# Reading a Nanobody Interface on a Salmonid Ig-like Domain

## The surface and the starting contacts

The surface covered here belongs to an immunoglobulin-like domain from a salmonid fish. It is built mainly from strands, with loops at its margins, and it sets a greasy patch beside several positively charged side chains. The binder is a nanobody, a single antibody domain that reaches the target largely through its second and third complementarity-determining loops, CDR2 and CDR3. All structures and outcomes here are computed: a structure prediction model's own score for the interface stands in for any laboratory measurement of binding.

Target sequence: MAESRDHDEFKLTPQNKVETYVDHEVTLPCHLSPEISAVAMTIRWFKKTQCIYLYKRGQVTEVRGYKGRLSLITQELERGNVSLKLERFRMSDRGVYICQVIHGKQLREVAVGLNGK

Starting nanobody sequence: QVQLQESGGGLVQAGGSLRLSCAVSGITFSNYSMYWYRQAPGKQRELVAIIFVIGIAGYADSAKGRFTISRDNTKNTVYLQMDNLKPEDTAVYYCNARYDEESYWGQGTQVTVSS

The two are predicted to dock like this:
């Protein structure tokens, strides 16, 4: 019954598809369960073979073609919300994204489908 | 010790198929994203395909529609099925395992596609 070792372990909440419209802002959801702080974690977002966003040690790296359109919600990291905001949606942004979170010996991933019109 | 060993390369005529395998030992295979790269003579090594820990695949444009990456976590093996091969696919193919900043490489297997 007691889960004495749960406070360091996490999962990512399963995700569904997200739909939006051209020029709208959309959030690609990715949440830790339980809601532990992700501030000290490594967070990578992928589209196809490309890492498009990297957060590590408080520093952010984003791909040049996306610069200015991608962001994490920094204050939400403390609550385990590592969702990616994508501004000014374009039809070329459609597809499957992978949220990858690494902490210690744990690596967790979820897929988020993004569609729009 | 971590070992990645590719196999399945060889000489094939254009239009043919090959299946590459990469057997992995010395790590917890299911925790690693697996990659296939290739390097043709005089060219930079290029990413061909990735299979994420959750089993979703991504492909470079040159591989899309012709190549299929897959993994079998019970056999600690990643595969690259290559169909409709072209002479420009001629390269040494490398298997790569990644976890955060950890990266391990195989020695590569030669694929040669004759016209």
């Amino acid at each position: 019954m007691a889960e004495s070792r749960d406070h360091d372990e996490f999962k990512l909440t399963p995700q569904n598809k997200v739909e939006t419209y051209v020029d709208h802002e959309v959030t690609l959801p990715c949440h830790l369960s339980p809601e532990i702080s992700a501030v000290a974690m490594t967070i990578r977002w992928f589209k196809k073979t490309q890492c498009i966003y990297l957060y590590k040690r408080g520093q952010v790296t984003e791909v040049r073609g996306y610069k200015g359109r991608l962001s994490l919600i920094t204050q939400e990291l403390e609550r385990g919300n590592v969702s990616l905001k994508l501004e000014r949606f374009r039809m070329s942004d459609r597809g499957v994204y992978i949220c990858q979170v690494i902490h210690g010996k744990q690596l967790r991933e979820v897929a988020v489908g993004l569609n729009g019109k | 010790q971590v070992q990645l060993q590719e196999s399945g390369g060889g000489l094939v005529q254009a239009g043919g198929s090959l299946r590459l395998s990469c057997a992995v030992s010395g790590i917890t295979f299911s925790n690693y994203s697996m990659y296939w790269y290739r390097q043709a003579p005089g060219k930079q090594r290029e990413l061909v395909a990735i299979i994420f820990v959750i089993g979703i695949a991504g492909y470079a444009d040159s591989a899309k529609g012709r190549f299929t990456i897959s993994r079998d976590n019970t056999k600690n093996t990643v595969y690259l099925q290559m169909d409709n091969l072209k002479p420009e696919d001629t390269a040494v193919y490398y298997c790569n395992a990644r976890y955060d900043e950890e990266s391990y490489w195989g020695q590569g297997t030669q694929v040669t596609v004759s016209s």

Residues are numbered sequentially along each chain shown, not by an antibody numbering scheme.

The binder's CDR2 lies over the greasy patch. Its Phe52 touches the target's Phe46, Ile98 and Glu109, and its Ile56 rests on the target's Ile98. Binder Val53 and Ile54 each form a backbone hydrogen bond to the target's Glu109, and the Ile54 side chain also covers the target's Val110 and Ala111. In CDR3, the binder's Tyr99 sits against the target's Ile102, Lys105, Gln106 and Leu107, while its side chain hydrogen-bonds to the backbone of the target's Gly104, Lys105 and Gln106. Next to it, binder Asp100 forms a salt bridge with the target's Lys56, and binder Glu101 pairs with the target's Lys56 and Arg57.

## CDR2 and CDR3 across the strands

The first mutant, Ile56→Gln/Tyr59→Phe, changes two CDR2 positions. Predicted affinity stays about the same, so the parent sequence is kept. Gln56 touches the target's Val96 as well as Ile98, and Phe59 remains at the margin, near the target's Lys48 and Thr49. The modest result may reflect a trade, with wider contact offset by a polar side chain on a greasy surface.

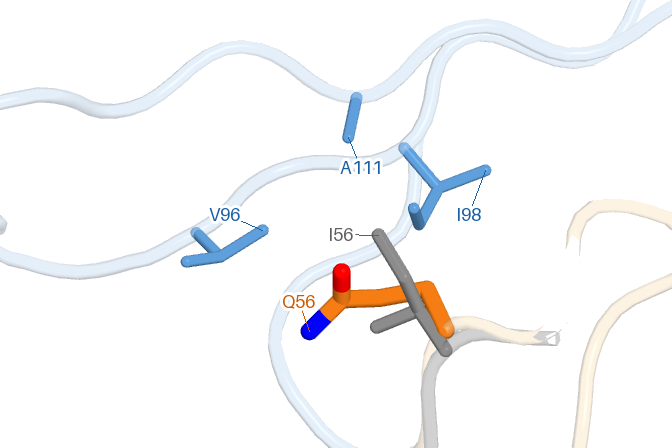
Ile56→Gln beside the target's Val96, Ile98 and Ala111, with the old side chain in gray, the new one in orange and the target in blue. Only one of the repeated predictions is pictured each time, with dashes for its possible hydrogen bonds; only those that persist from model to model count as bonds in the text.

The mutant Phe52→Tyr/Asp100→Gly alters one residue in each loop. It is predicted to weaken binding, and the parent sequence stands. In the parent, Phe52 covers the target's Phe46, Ile98 and Glu109, while Asp100 pairs with the target's Lys56. Neither new residue is placed reliably by the model, so the new contacts cannot be read. Glycine has no charge to offer the target's lysine, which may contribute, but the two changes are not separated here.

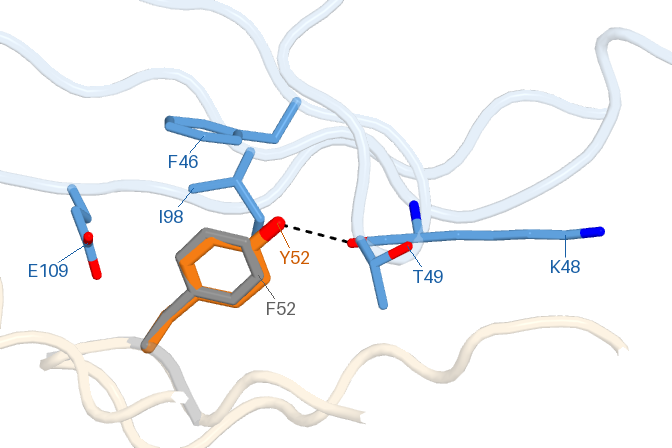
Phe52→Tyr near the target's Phe46, Lys48, Thr49, Ile98 and Glu109.

Next comes Ile54→Val/Asp100→Gln, again one change per loop. The calculation strongly disfavors it, and the parent sequence is unchanged. Ile54 had covered the target's Glu109, Val110 and Ala111, and Asp100 had held the target's Lys56. The model gives no dependable position for either replacement. Glutamine is neutral, so loss of the charge pairing is a plausible factor, though the share due to Val54 is unknown.

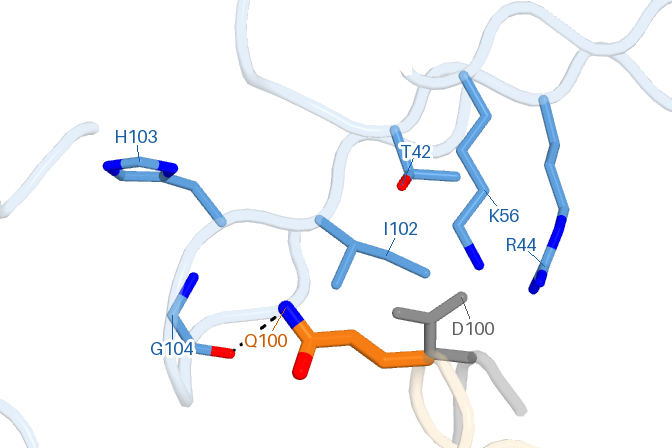
Asp100→Gln near the target's Thr42, Arg44, Lys56, Ile102, His103 and Gly104.

In Ile56→Phe/Tyr99→Phe, both loops receive a phenylalanine. The mutant is predicted to strengthen binding and becomes the new parent sequence. Phe56 reaches the target's Val96 as well as Ile98. Phe99 keeps Tyr99's contacts with the target's Ile102, Lys105, Gln106 and Leu107 but gives up the hydrogen bonds to the target backbone. Asp100 also gains a salt bridge with the target's Arg44. The larger greasy side chain at 56 probably suits the target's Val96 and Ile98, but the pair was tested together, so neither change can claim the gain.

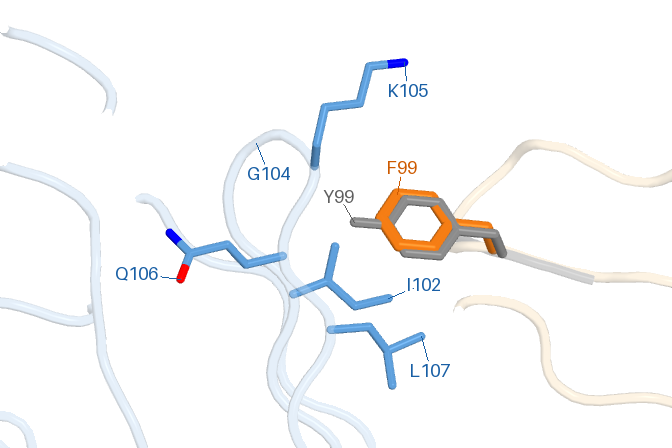
Tyr99→Phe near the target's Ile102, Gly104, Lys105, Gln106 and Leu107.

## The Glu109 edge and the basic rim

The mutant Ile54→Thr/Glu101→Asp shortens a side chain in each loop. It is predicted to weaken binding severely, leaving the parent sequence in place. Thr54 keeps the backbone hydrogen bond to the target's Glu109 but loses contact with the target's Val110 and Ala111. Asp101 still pairs with the target's Lys56 and adds the target's Arg44. With charge pairing intact, the lost greasy contact at 54 is the more visible deficit, although the changes are not isolated.

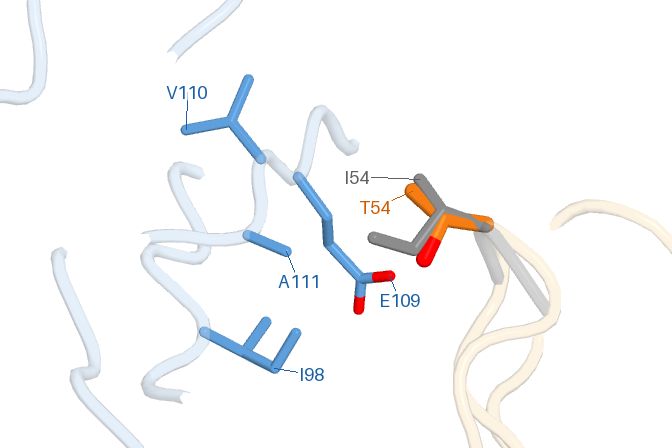
Ile54→Thr near the target's Ile98, Glu109, Val110 and Ala111.

Gly58→Glu/Glu101→Arg places a new charge in CDR2 and reverses one in CDR3. The modelled interface deteriorates sharply, and the parent sequence remains. Gly58 had made only marginal contact with the target's Lys48 and Thr49, whereas Glu101 had paired with the target's Lys56. Neither new side chain is positioned with confidence. An arginine facing the target's basic Lys56 and Arg57 would be expected to meet repulsion, which may explain part of the loss.

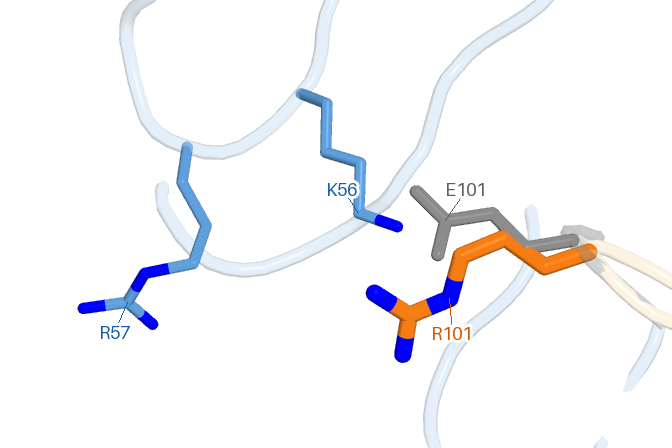
Glu101→Arg near the target's Lys56 and Arg57.

With Gly58→Asn/Phe99→Tyr, one position receives a polar side chain and the other returns to its original tyrosine. The pair is predicted to destabilize the complex, so the parent sequence holds. Yet contacts are added: Asn58 hydrogen-bonds to the backbone of the target's Lys48 and touches Thr49, and Tyr99 regains its bonds to the backbone of the target's Gly104, Lys105 and Gln106. The contacts therefore do not explain the decline. One possibility is that burying more polar side chains costs more than these bonds return.

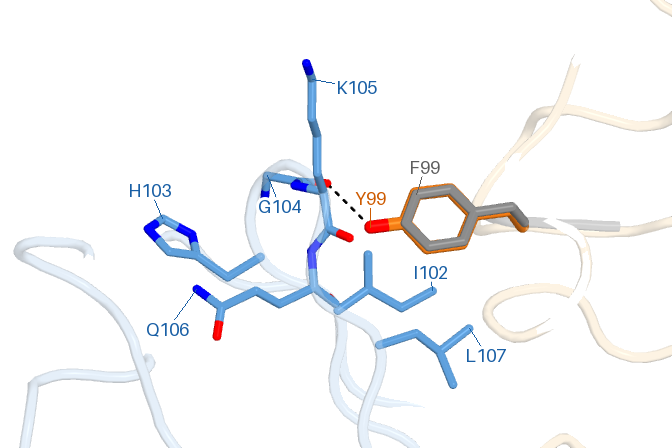
Phe99→Tyr near the target's Ile102, His103, Gly104, Lys105, Gln106 and Leu107.

## CDR1 beside Phe46

A single change, Tyr35→Arg, defines the next mutant. Predicted affinity increases by a large margin, and Arg35 enters the parent sequence. Direct contact scarcely alters: both the old and the new side chain only graze the target's Phe46. Elsewhere, binder Asp61 gains a salt bridge with the target's Lys48. Because the change stands alone, the gain belongs to it, but the listed contacts do not account for its size.

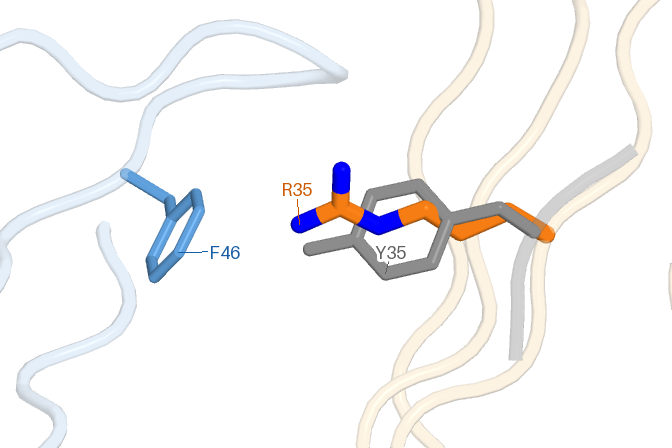
Tyr35→Arg beside the target's Phe46.

## The acidic tip of CDR3 and its neighbors

Phe56→Trp/Asp100→Glu enlarges one side chain in each loop. The mutant is strongly disfavored by the calculation, and the parent sequence carries on. Trp56 keeps the target's Val96 and Ile98 and adds Ala111. Glu100 retains the salt bridge with the target's Lys56 and gains a hydrogen bond to the target's Thr42, but loses its pairing with the target's Arg44. The longer acid may fit less well between the two basic residues, though Trp56 could also contribute.

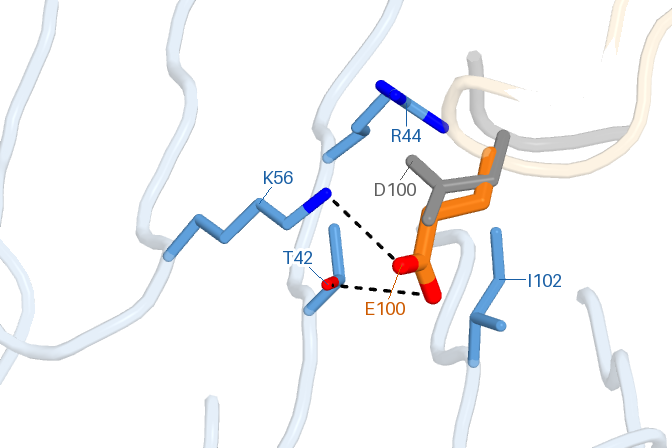
Asp100→Glu near the target's Thr42, Arg44, Lys56 and Ile102.

In the mutant Phe99→Met/Asp100→Tyr, two adjacent CDR3 residues change. The complex is predicted to be greatly destabilized, and the parent sequence is retained. Met99 keeps only the target's Leu107 of the four residues Phe99 had touched. Tyr100 spreads over the target's Thr42, Arg44, Leu54, Lys56 and Ile102, but its salt bridges are gone. Binder Arg35 and Arg98 now lie close to the target's Arg44, so removing the nearby acid probably leaves like charges less well balanced.

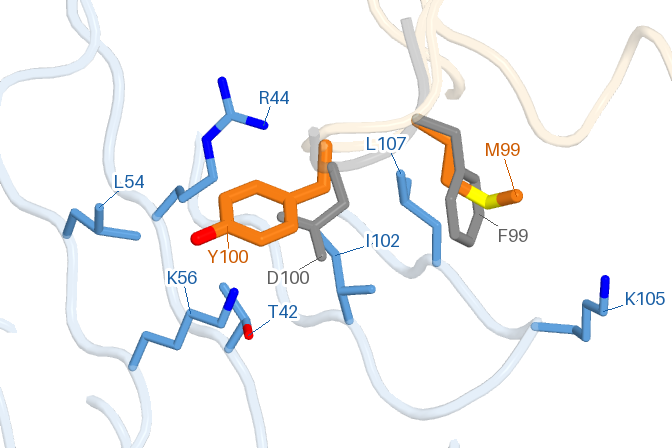
Asp100→Tyr and Phe99→Met near the target's Thr42, Arg44, Leu54, Lys56, Ile102, Lys105 and Leu107.

## Ile54 and the center of CDR2

The mutant Ile54→Met/Glu101→Gln is predicted to weaken binding, so the parent sequence stays. Met54 preserves both the backbone hydrogen bond to the target's Glu109 and the contacts with Val110 and Ala111. Gln101 loses the salt bridge with the target's Lys56, and binder Val53 no longer touches the Glu109 side chain. Loss of charge at 101 is a reasonable suspect, but Met54 is not cleared.

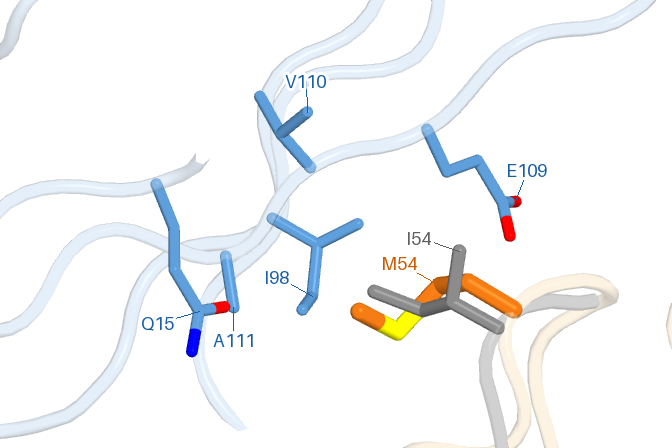
Ile54→Met near the target's Gln15, Ile98, Glu109, Val110 and Ala111.

Ile54→Ser/Gly58→Phe moves greasy bulk from one part of CDR2 to another. Predicted affinity decreases markedly, and the parent sequence is kept. Ser54 adds a side-chain hydrogen bond to the target's Glu109 but leaves the target's Val110 and Ala111 uncovered. Phe58 gains contact with the target's Lys48, Val96 and Ile98. These additions do not offset the loss, perhaps because a small polar residue is a poor substitute for isoleucine on this greasy stretch.

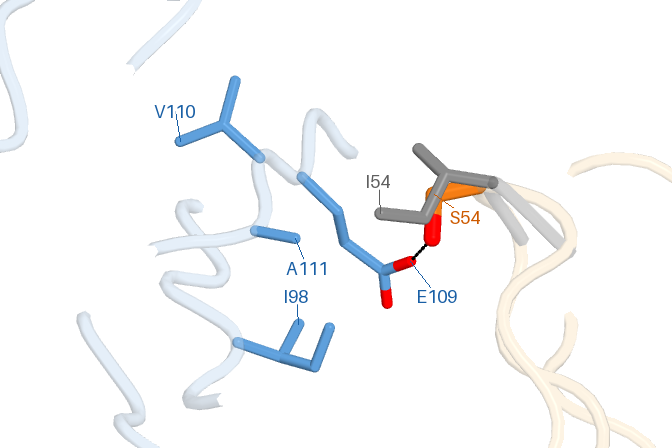
Ile54→Ser near the target's Ile98, Glu109, Val110 and Ala111.

## Charge and ring at the CDR tips

Asp100→Thr is made alone. It is predicted to weaken binding greatly, and the parent sequence persists. Asp100 had paired with the target's Arg44 and Lys56, while Thr100 only brushes the target's Arg44 and Ile102. Here the loss can be assigned to position 100, and the missing negative charge is its likeliest cause.

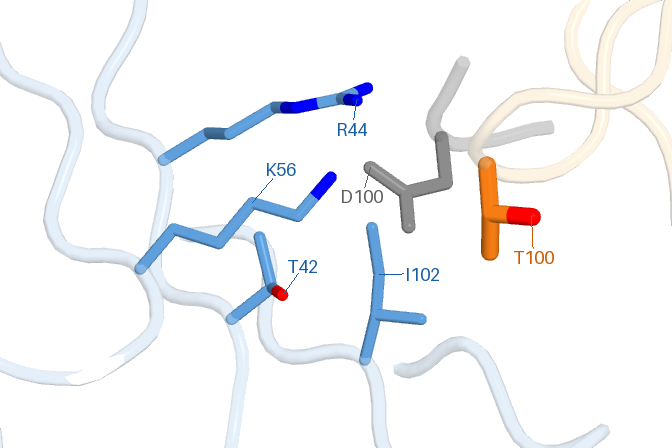
Asp100→Thr near the target's Thr42, Arg44, Lys56 and Ile102.

Phe52→Tyr/Gly58→Ala changes two CDR2 positions. The modelled interface improves, and both changes join the parent sequence. Tyr52 keeps the target's Phe46, Ile98 and Glu109 and adds a hydrogen bond to the backbone of the target's Lys48. Ala58 makes fuller contact with the target's Lys48 and Thr49. The salt bridge between binder Asp61 and the target's Lys48 disappears, evidently without preventing the gain. Tyrosine probably suits this spot by combining an aromatic ring with a polar group, but credit must be shared with Ala58.

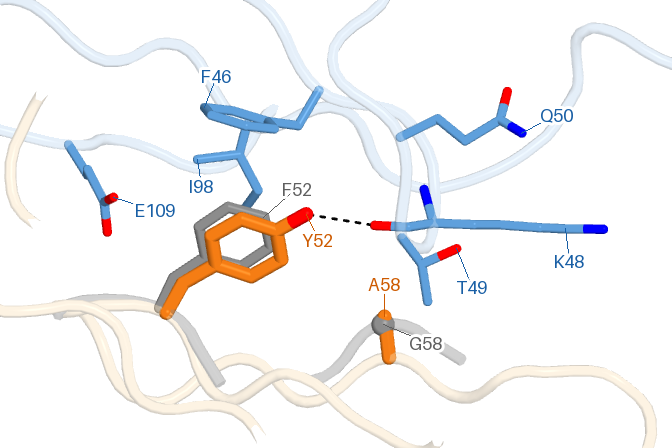
Phe52→Tyr and Gly58→Ala near the target's Phe46, Lys48, Thr49, Gln50, Ile98 and Glu109.

The mutant Ile54→Ser/Phe99→Tyr revisits one position in each loop. It is strongly disfavored by the calculation, leaving the parent sequence as it was. Ser54 again bonds to the target's Glu109 but loses the target's Val110 and Ala111. Tyr99 restores the hydrogen bonds to the target backbone at Gly104, Lys105 and Gln106. More polar bonds again accompany a poorer prediction, which suggests that greasy contact matters more at these sites.

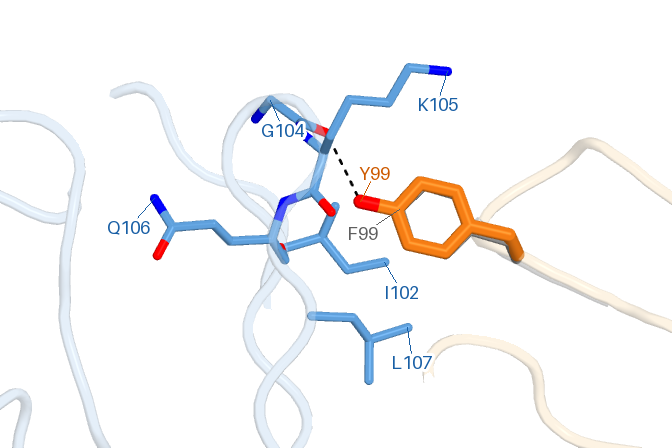
Phe99→Tyr near the target's Ile102, Gly104, Lys105, Gln106 and Leu107.

Asp100→Phe is another single change. It is predicted to weaken binding greatly, and the parent sequence is not replaced. Phe100 touches the target's Thr42, Lys56 and Ile102, and neighboring Phe99 reaches the target's Gln106, yet both salt bridges from position 100 are lost. An aromatic ring supplies contact but no negative charge for the target's Arg44 and Lys56.

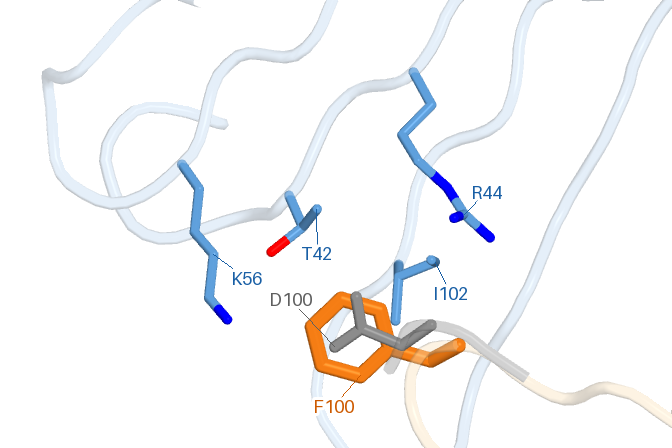
Asp100→Phe near the target's Thr42, Arg44, Lys56 and Ile102.

## The resulting interface and what this target wants

The best predicted design is the Phe52→Tyr/Gly58→Ala mutant, which also carries Tyr35→Arg, Ile56→Phe and Tyr99→Phe. Its predicted affinity is far above that of the starting sequence.

Final nanobody sequence: QVQLQESGGGLVQAGGSLRLSCAVSGITFSNYSMRWYRQAPGKQRELVAIIYVIGFAAYADSAKGRFTISRDNTKNTVYLQMDNLKPEDTAVYYCNARFDEESYWGQGTQVTVSS

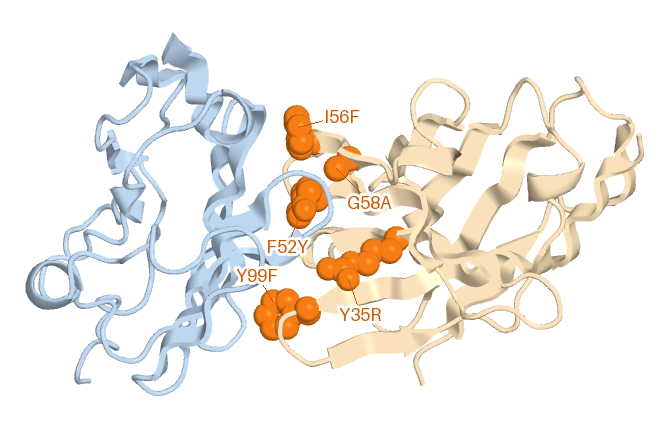
The whole final complex, with the target in pale blue, the binder in pale orange and the side chains that differ from the start as orange spheres.

The clearest lesson concerns binder position 100. The predictions favor aspartate there, facing the target's Arg44 and Lys56. Threonine and phenylalanine, each tested alone, cost a great deal, and every other replacement appears in a weakened pair. Even glutamate, which keeps the charge, fares badly alongside Trp56. Position 101 also seems to favor glutamate near the target's Lys56, but all its changes came with others.

Position 54 favors isoleucine over the target's Glu109, Val110 and Ala111. Valine, threonine, methionine and serine all occur in disfavored mutants, though never alone. An added hydrogen bond to the target's Glu109 does not rescue serine.

Aromatic residues suit the surrounding patch. Phenylalanine at 56 and 99 belongs to a favored pair, and both later returns to Tyr99 occur in weakened ones. Tyr52 does well beside Ala58 but not beside Gly100, so its partner matters. At 58, the small alanine is favored in its pair, while glutamate, asparagine and phenylalanine appear in poorer ones.

Arg35 has a large, isolated predicted benefit that its contacts leave unexplained. It is worth keeping, but not worth turning into a rule about arginine.

Overall, the predictions favor a greasy, partly aromatic CDR2, a phenylalanine at 99 and an acidic CDR3 tip. They advise against neutralizing Asp100, trimming Ile54 or counting extra hydrogen bonds and contacts as gains in themselves.